Antibody variants against the MPN domain of Clos_1766

The target is the MPN domain of UPF0758 protein Clos_1766 from Alkaliphilus oremlandii.

Target sequence: KIKGPDDVSNLLMEEMRYLNKEIFNILLLTTKHDIIAIENISVGSLNASIVHPREVFNRAIKRSSSAIILAHNHPSGDPNPSGEDINITKRLIEAGNIIGISVLDHIIIGDGVYFSMKEHKLI

Starting antibody Fv, with heavy (HC) and light (LC) chains each numbered sequentially: VH: QVQLVQSGAEVKKPGASVKVSCKAFGYTFTDHPIHWVRQAPGQGLEWVGWILTGSGKTNYAQKFQGRVTMTRDTSISTAYMELSRLRSDDTAVYYCARRPRSPDALDIWGQGTMVTVSS VL: DIQMTQSPSSVSASVGDRVTIACRASESVLVLLNWYQQRPGKAPQLLIYAADNLQSGVPSRFSGSGSGTDFTLTINSLQPEDFATYYCQQSLKPPYTFGGGTKLEIK

Folding the sequences together gives this model.
């Protein structure tokens, strides 16, 4: 069901583009990239202590996920990543490699536009 | 066909204002921010600002703060840039350009609008 | 503001030559660096996004490389239509500044 970042954008854009707070979600995926669930990890400013590998991978393990995709929005409407967005993503990738649950991408939702870290070769 | 079509050339006196329009065709206007970039004769490209066509939020280069206003009318898929208190060094071609949904670049540009400021 | 410096400001070359254009950012822009081509009297056109990705329809003789602060556009085997001005632009954070441009002329 998920073939690339545009599919994630089509799924999430309208519910996330106009929000006035940051929402961090994970898409939990099967080995064939079908969506198992979409789960909210945090509401409010992105915080590395709240978006922690323990919290993310607890959810992924409980759902028997093979892979996950990270998604969050920027209330400013500009989807370009902050340094913190990149750091959180890299830490989650490292943890996922150890646990055996791949982090495939991080999609940031702006106002009609998105940023894919994979597409921009940041990961 | 995806394109941006801008209003025609303008000649203005110092102290006046100019409003340039940029009409979008062939795509969902509210999904693609519009950037404005200008180019003085014989000079390079200078970023003026952008407007998020969905929400109407704007971001302007500091140099233009207080003199530029960017707006849009979603019912006719048109973005506008108004520059006030014109000076001779505002003489330039003004381009609108769109950001695709992804990637973060300016993939379609308007043809440009020459604004000449002279007494 | 992130300042973008291009070098050289102009270059003379012949059809078939290989040309390299440099772009330096005053601080890291990661890989968020775009290249545009502008032919005389025309609007700019996107060539390369995110340092090394060719825009659709751009010939494979164009390539980009670099990360952080130092970036390069390379044109292999110049064609007559490649004589134009080239601009880099950082897309990490506003203002989304451009380099000063590099004019590529026929020798």
């Amino acid at each position: 069901k998920i073939k690339g970042p545009d599919d994630v954008s089509n799924l999430l854009m309208e519910e996330m583009r106009y929000l006035n707070k940051e929402i961090f979600n994970i898409l939990l995926l099967t080995t064939k990239h079908d969506i198992i669930a979409i789960e909210n990890i945090s509401v409010g400013s992105l915080n590395a202590s709240i978006v922690h590998p323990r919290e993310v991978f607890n959810r992924a393990i409980k759902r028997s996920s093979s892979a996950i995709i990270l998604a969050h929005n920027h209330p400013s409407g500009d989807p370009n990543p902050s340094g913190e967005d990149i750091n959180i993503t890299k830490r989650l990738i490292e943890a996922g490699n150890i646990i055996g649950i791949s982090v495939l991408d991080h999609i940031i939702i702006g106002d009609g536009v998105y940023f894919s870290m994979k597409e921009h070769k940041l990961i | 066909q995806v394109q941006l079509v801008q209003s025609g050339a303008e000649v203005k006196k110092p102290g006046a204002s100019v409003k340039v329009s940029c009409k979008a065709f062939g795509y969902t206007f509210t999904d693609h921010p519009i950037h404005w970039v200008r180019q003085a004769p014989g000079q390079g490209l200078e970023w003026v600002g952008w407007i998020l066509t969905g929400s109407g939020k704007t971001n302007y280069a500091q140099k233009f703060q207080g003199r530029v206003t960017m707006t849009r009318d979603t019912s006719i898929s048109t973005a506008y840039m108004e520059l006030s208190r014109l000076r001779s060094d505002d003489t330039a071609v003004y381009y609108c350009a769109r950001r695709p949904r992804s990637p973060d670049a300016l993939d379609i540009w308007g043809q440009g609008t020459m604004v000449t400021v002279s007494s | 503001d992130i300042q973008m410096t291009q070098s050289p400001s102009s270059v003379s070359a012949s059809v078939g030559d290989r040309v390299t254009i440099a772009c330096r950012a005053s601080e890291s822009v990661l890989v968020l660096l775009n290249w545009y081509q502008q032919r005389p009297g025309k609007a700019p056109q996107l060539l390369i996004y995110a340092a090394d990705n060719l825009q659709s329809g751009v010939p494979s003789r164009f390539s980009g490389s670099g990360s952080g602060t130092d970036f390069t556009l390379t044109i292999n085997s110049l064609q007559p239509e490649d004589f134009a001005t080239y601009y880099c632009q950082q897309s990490l954070k506003p203002p989304y500044t451009f380099g000063g441009g590099t004019k590529l002329e026929i020798k």

Every structure and reported effect comes from computational prediction, not measurement.

1. The first candidate changes HC aspartate 31 to glutamine, HC glycine 54 to methionine and LC asparagine 53 to aspartate. Bottom line: much poorer predicted binding than the start. In CDR-H1, HC Asp31 loses its salt bridge to target Arg17, and HC Thr30 its backbone hydrogen bond to the same residue. HC Met54 packs against target Asp111 and LC Asp53 pairs with target Lys121, apparently without compensating.

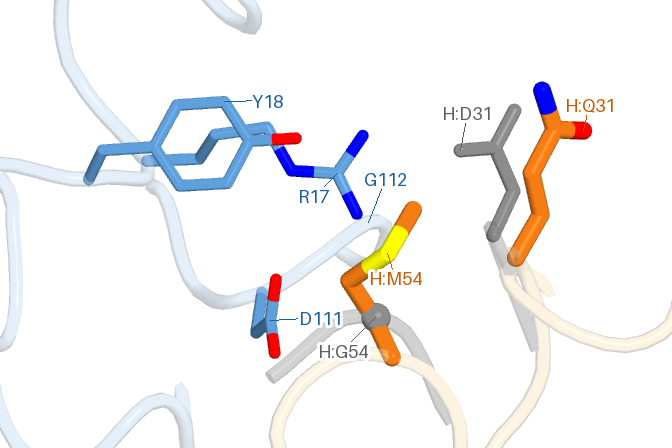
HC aspartate 31 to glutamine and glycine 54 to methionine (old gray, new orange), with target Arg17, Tyr18, Asp111 and Gly112 (blue). In every panel, a dashed line is a polar contact in that particular model; the description keeps to bonds found in a majority of the models.

2. The predicted affinity conferred by HC leucine 52 to lysine trails far behind that of the running best, still the start. This CDR-H2 leucine rests against target Gly77 and Asp111. The lysine variant cannot be placed reliably, so its contacts offer no explanation.

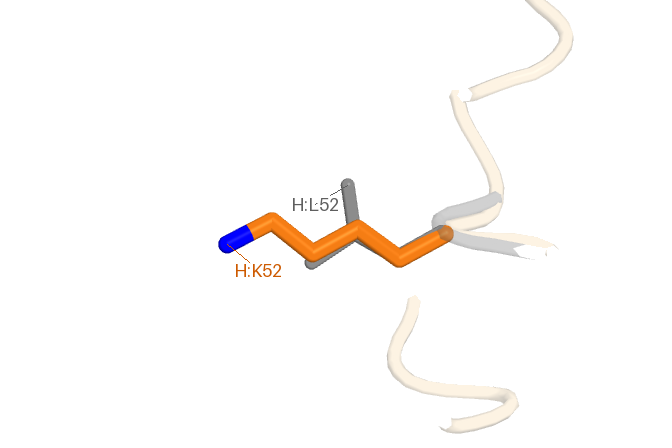
HC leucine 52 to lysine, with the old binder overlaid on the new pose and no target residue close enough to draw.

3. The variant with HC lysine 57 to asparagine and HC serine 102 to tyrosine is expected to bind far less avidly than the running best. The shorter HC Asn57 loses the hydrogen bond to the target Pro75 backbone. HC Tyr102 adds packing against target Glu119 and His120, but neighboring HC Arg101 loses its backbone pairing with target Tyr114, perhaps because the ring displaces CDR-H3.

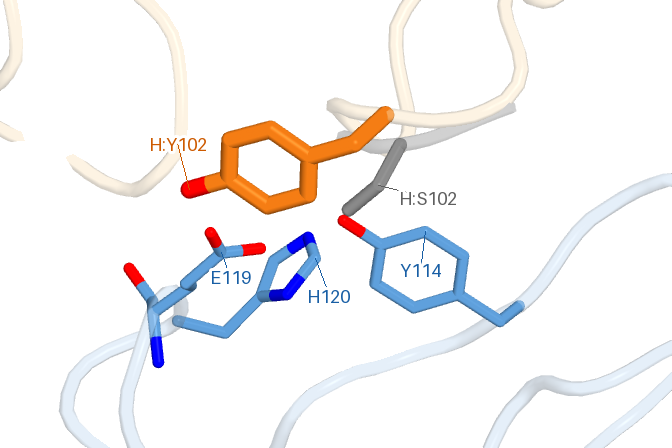
HC serine 102 to tyrosine, with target Tyr114, Glu119 and His120.

4. Changing HC aspartate 31 to tryptophan, HC glycine 54 to glutamate and HC aspartate 104 to leucine gives poorer modelled binding. HC Glu54 gains a hydrogen bond to target Tyr18. However, the two hydrophobic replacements remove the salt bridge to target Arg17 and a hydrogen bond to target Asn80, which may matter more.

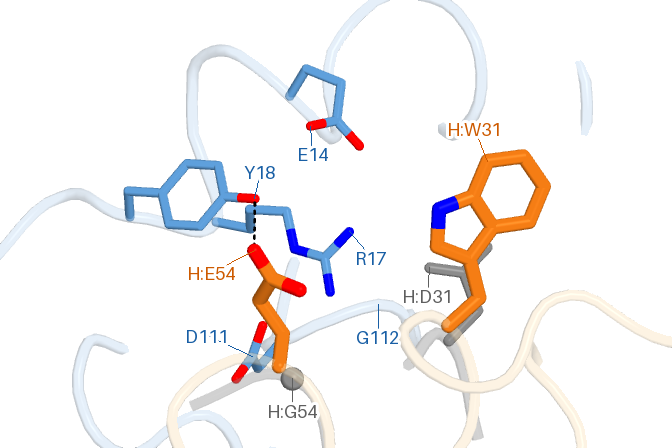
HC aspartate 31 to tryptophan and glycine 54 to glutamate, with target Glu14, Arg17 and Tyr18.

5. Bottom line on HC aspartate 31 to threonine with LC valine 31 to lysine: poorer predicted binding. HC Thr31 still meets target Gly112 but has no charge to pair with target Arg17. New packing by LC Lys31 against target Lys121 and Leu122 does not appear to offset this.

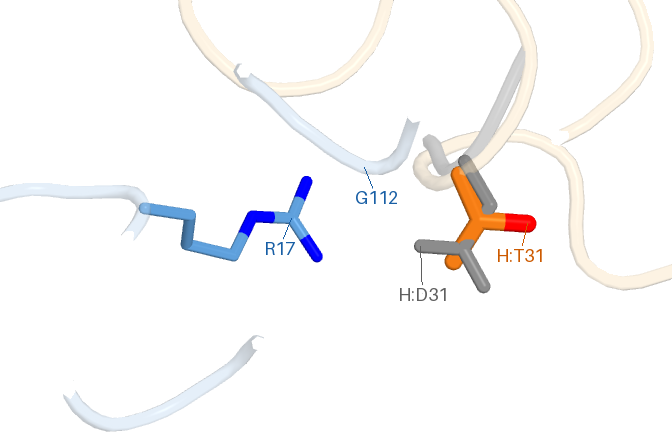
HC aspartate 31 to threonine, with target Arg17 and Gly112.

6. The computed affinity conferred by HC leucine 52 to arginine and HC aspartate 104 to tyrosine trails that of the running best. HC Arg52 donates hydrogen bonds to the backbone of target Ser76 and Gly77. Against that, HC Tyr104 only grazes target Asn80, and CDR-H1 loses both polar links to target Arg17.

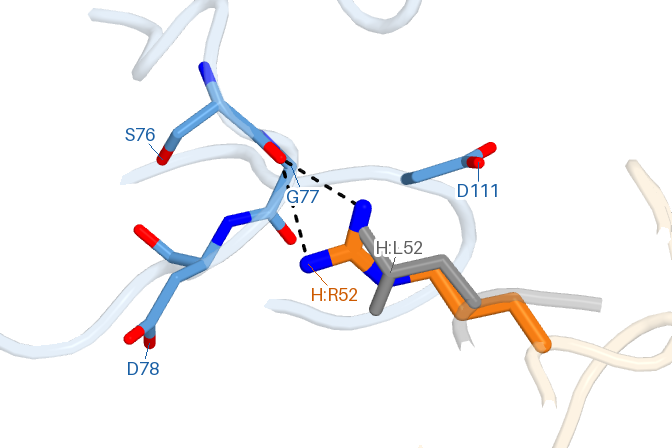
HC leucine 52 to arginine, with target Ser76, Gly77 and Asp111.

7. The variant with HC proline 100 to glycine and HC aspartate 104 to glutamine is predicted to bind less avidly than the running best. HC Gln104 keeps the hydrogen bond to target Asn80 and adds packing against target Phe115 and His120, while HC Arg101 loses its bond to target Ser9. HC position 100 makes little contact either way, but glycine may loosen the loop.

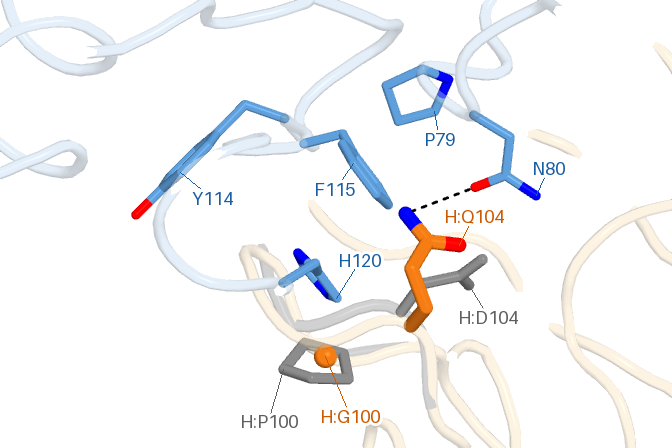
HC proline 100 to glycine and aspartate 104 to glutamine, with target Asn80, Phe115 and His120.

8. The candidate with HC serine 55 to asparagine and LC leucine 32 to glutamate shows much poorer predicted binding. HC Ser55 hydrogen-bonds to target Asp111, and LC Leu32 lies against target Phe115 and His120. A longer side chain at the first site or a charge at the second could be disruptive, but no dependable pose is available to judge from.

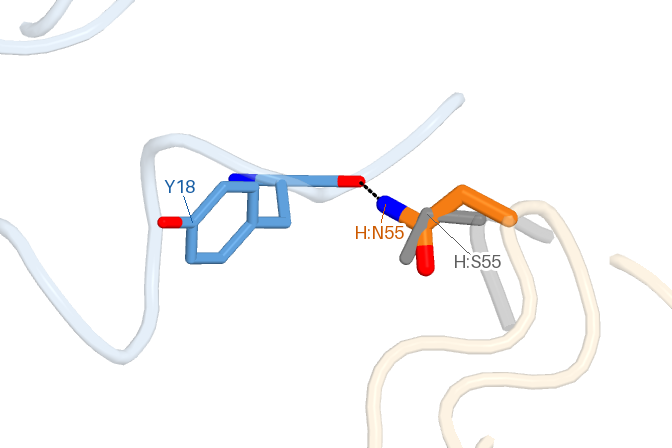
HC serine 55 to asparagine, with target Tyr18 and the old binder overlaid on the new pose.

9. Bottom line on HC arginine 99 to glutamine: improved predicted binding. This CDR-H3 arginine leans on target Val113, which glutamine hardly reaches, and HC Arg101 also loses its hydrogen bond to target Asn10. The contacts do not explain the gain, although a neutral side chain may be easier to bury. This candidate becomes the running best.

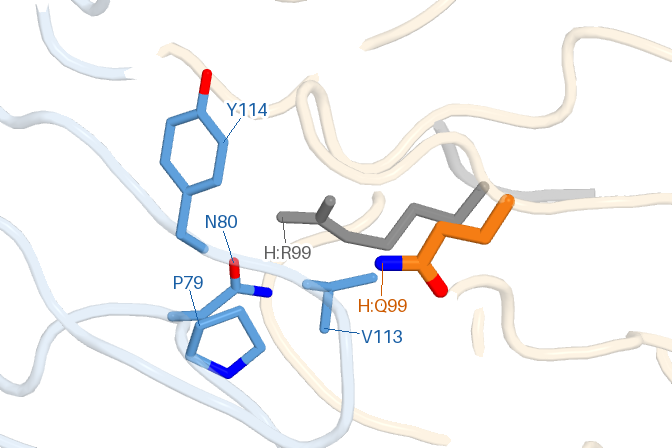
HC arginine 99 to glutamine, with target Pro79, Asn80, Val113 and Tyr114.

10. The predicted affinity conferred by HC leucine 52 to histidine and LC leucine 92 to phenylalanine trails that of the new running best. Both rings preserve the leucines' contacts, so the cost may be indirect. HC Trp50 loses its packing against target Asp78, and hydrogen bonds from CDR-H3 to target Ser9 and Asn80 disappear.

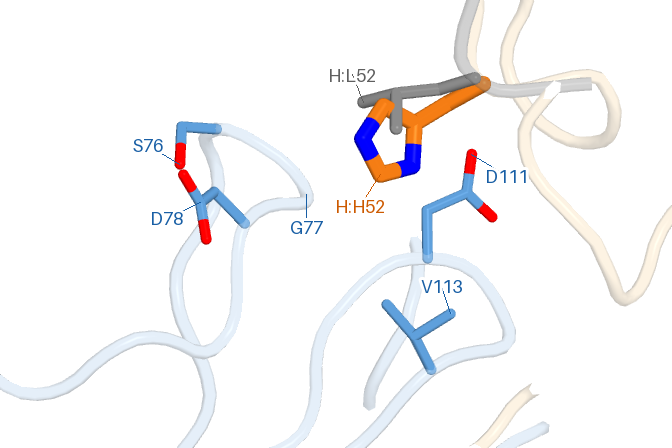
HC leucine 52 to histidine, with target Gly77, Asp78 and Asp111.

11. The variant with HC aspartate 31 to tyrosine and HC leucine 52 to tyrosine is expected to bind less avidly than the running best. HC Tyr31 replaces a like-charge approach to target Glu14 with a hydrogen bond, but gives up the salt bridge to target Arg17. HC Tyr52 reaches target Asp78 as HC Trp50 loses that contact, suggesting crowding.

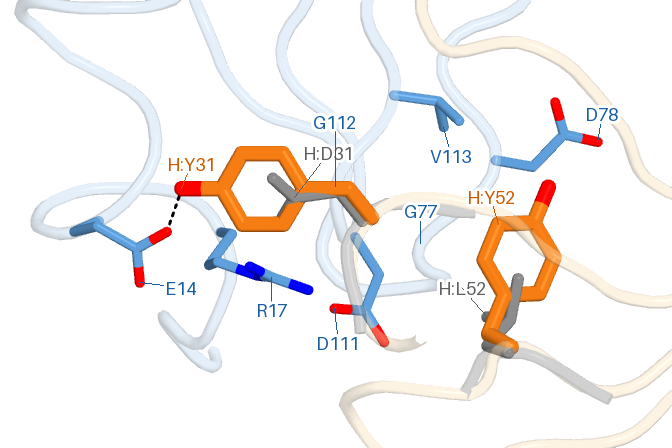
HC aspartate 31 and leucine 52 to tyrosine, with target Glu14, Arg17, Asp78 and Asp111.

12. Changing HC serine 102 to valine and LC serine 91 to tyrosine gives much poorer modelled binding. In the running best, HC Ser102 hydrogen-bonds to target Glu119, and the LC Ser91 backbone to target Asn80. Valine lacks the hydroxyl and tyrosine adds bulk, but the new pose is too uncertain to assign a cause.

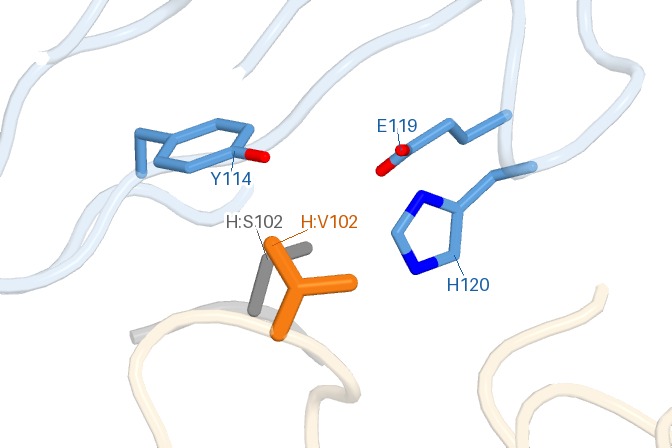
HC serine 102 to valine, with target Tyr114, Glu119 and His120.

13. This candidate changes HC leucine 52 to glycine, HC aspartate 104 to proline and LC aspartate 52 to serine. Bottom line: improved predicted binding. HC Pro104 trades a hydrogen bond to target Asn80 for packing against target Phe115, a reasonable partner for its nonpolar ring. HC Gly52 makes little contact, but its CDR-H2 neighbors gain some, and LC Ser52 gives up a salt bridge to target Lys121. All three mutations carry forward, their contributions unseparated.

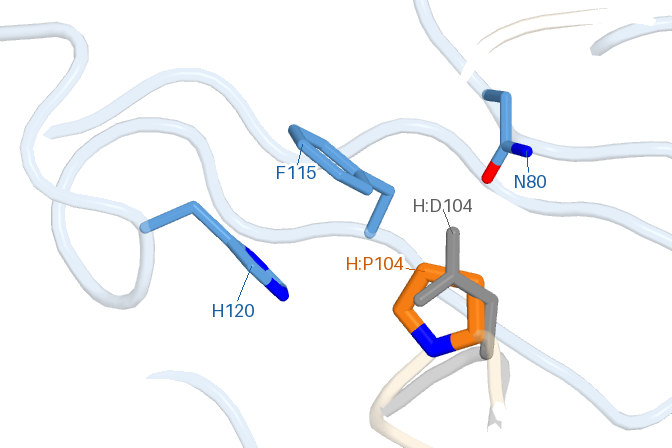
HC aspartate 104 to proline, with target Asn80, Phe115 and His120.

14. The computed affinity conferred by HC serine 55 to glutamate, HC proline 100 to isoleucine and HC serine 102 to methionine falls far below that of the running best. The serines had supplied hydrogen bonds to target Asp111 and Glu119. HC Glu55 might repel target Asp111, though no trustworthy pose emerges to confirm it.

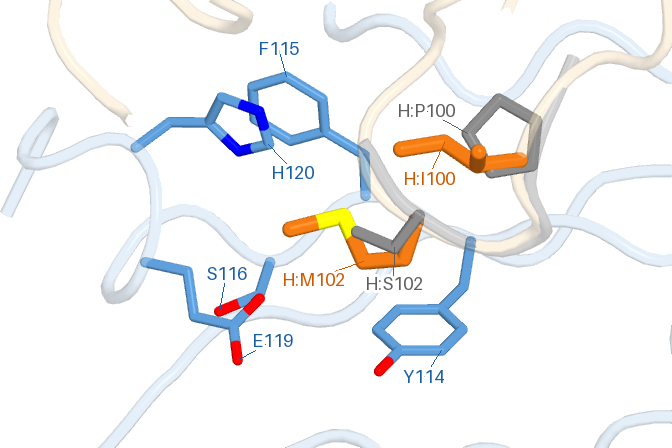
HC proline 100 to isoleucine and serine 102 to methionine, with target Tyr114, Phe115 and Glu119.

15. The variant with HC glycine 52 to arginine and HC proline 104 to glutamine is predicted to bind less avidly than the running best. HC Arg52 again bonds to target Ser76 and Gly77, while HC Gln104 exchanges packing against target Phe115 for a hydrogen bond to the target Tyr114 backbone. The pose shifts and, as in candidate 6, CDR-H1 loses its links to target Arg17, a plausible shared cost.

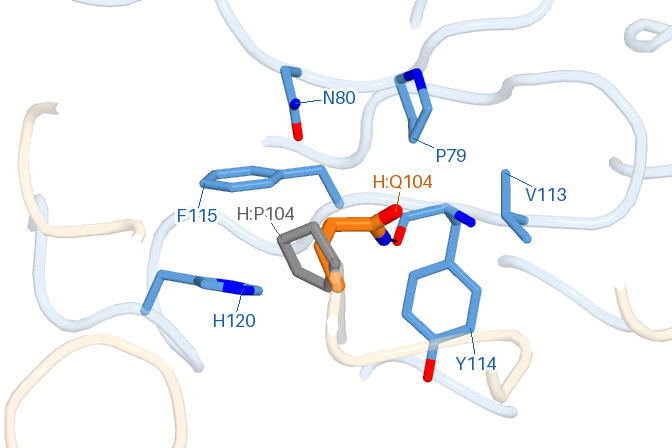
HC proline 104 to glutamine, with target Asn80, Tyr114 and Phe115.

16. The candidate with HC tryptophan 50 to arginine, HC glycine 52 to lysine and LC leucine 92 to histidine shows much poorer predicted binding. HC Trp50 had covered target Gly77 and Asp78, whereas arginine finds no stable partner. HC Lys52 bonds to the target Ser76 backbone, but HC Lys57 loses its bond to target Pro75. LC His92 retains the backbone bond to target Asn80, so the trouble may lie in CDR-H2.

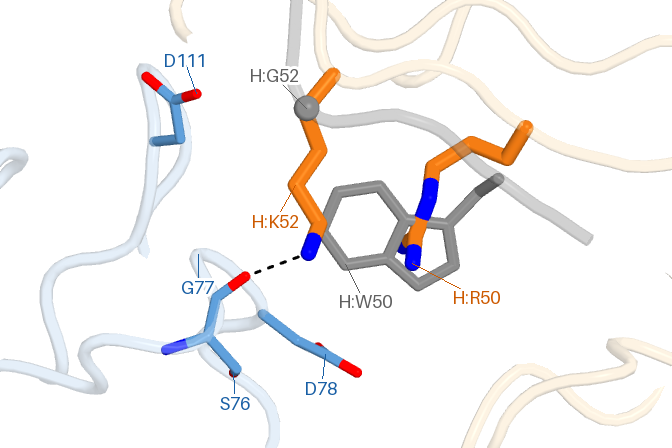
HC tryptophan 50 to arginine and glycine 52 to lysine, with target Ser76, Gly77, Asp78 and Asp111.

17. Bottom line on HC glycine 52 to leucine: predicted binding essentially unaffected, and the running best stays. Leucine regains its packing against target Gly77 and Asp111 while its neighbors surrender their added contacts, apparently an even trade. The gain in candidate 13 therefore probably comes from HC Pro104, LC Ser52 or both.

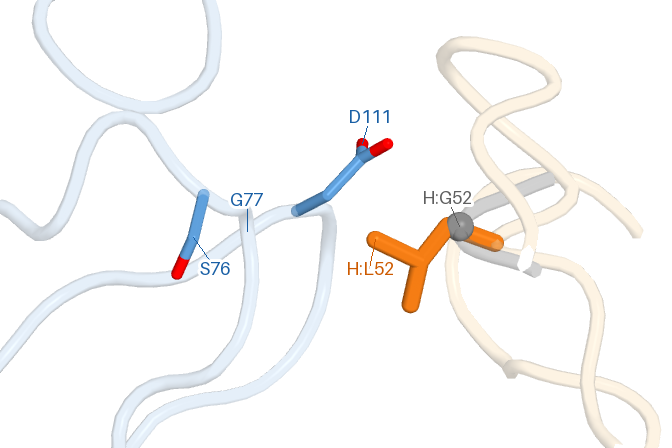
HC glycine 52 to leucine, with target Ser76, Gly77 and Asp111.

18. The predicted affinity conferred by HC glycine 52 to leucine and HC proline 103 to histidine exceeds that of the running best, and both mutations are kept. Leucine alone is neutral, which points to HC His103. Proline there brushes target His120, and histidine only brushes target Tyr114 and His120, so the contacts leave the gain unexplained.

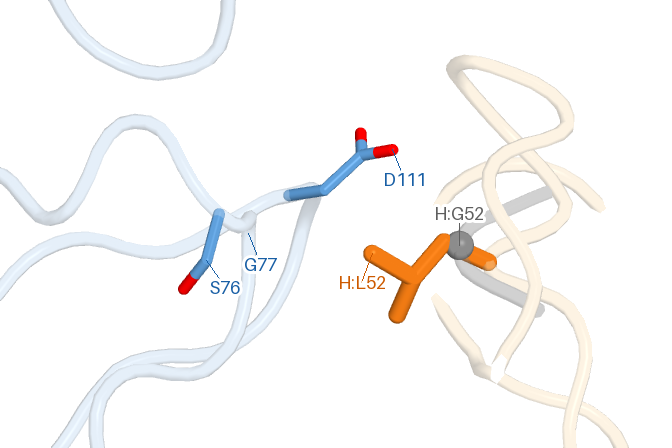
HC glycine 52 to leucine, beside target Ser76, Gly77 and Asp111.

Candidate 18 is the overall best, with far better predicted binding than the start. It carries HC Gln99, HC His103, HC Pro104 and LC Ser52, with HC Leu52 restored.

Final sequence: VH: QVQLVQSGAEVKKPGASVKVSCKAFGYTFTDHPIHWVRQAPGQGLEWVGWILTGSGKTNYAQKFQGRVTMTRDTSISTAYMELSRLRSDDTAVYYCARQPRSHPALDIWGQGTMVTVSS VL: DIQMTQSPSSVSASVGDRVTIACRASESVLVLLNWYQQRPGKAPQLLIYAASNLQSGVPSRFSGSGSGTDFTLTINSLQPEDFATYYCQQSLKPPYTFGGGTKLEIK

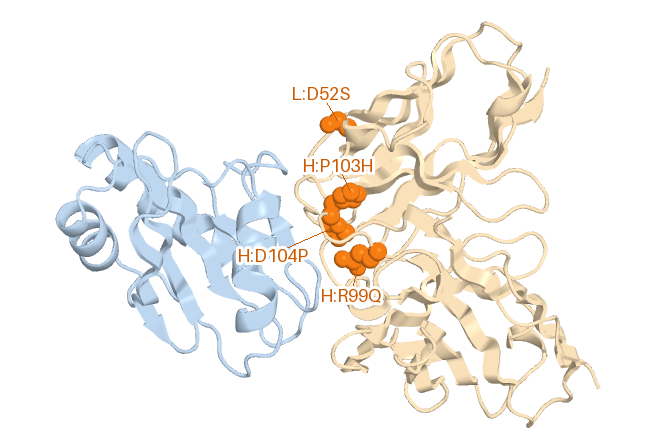
The final complex, target pale blue and binder pale orange, with side chains that differ from the start as orange spheres.

The predictions favor a binder that keeps its polar anchors: HC Asp31 and the HC Thr30 backbone on target Arg17, HC Ser55 on target Asp111, HC Lys57 on target Pro75, and HC Arg101 on target Ser9, Gly112 and Tyr114. The backbones of LC Ser91 and LC Leu92 hold target Asn80, and LC Tyr96 bonds to target Asp78.

Around these, they favor leucine or glycine at HC 52, neutral glutamine at HC 99, a small serine at HC 102, histidine at HC 103, and nonpolar HC Pro104 and LC Leu32 against target Phe115. The salt bridge to target Lys121 appears dispensable.

They disfavor removing the charge at HC 31, placing basic or aromatic residues at HC 52, and replacing HC Trp50, HC Pro100 or the serines at HC 55, HC 102 and LC 91. Apart from lysine at HC 52, these cautions rest on combined mutations, so each is tentative.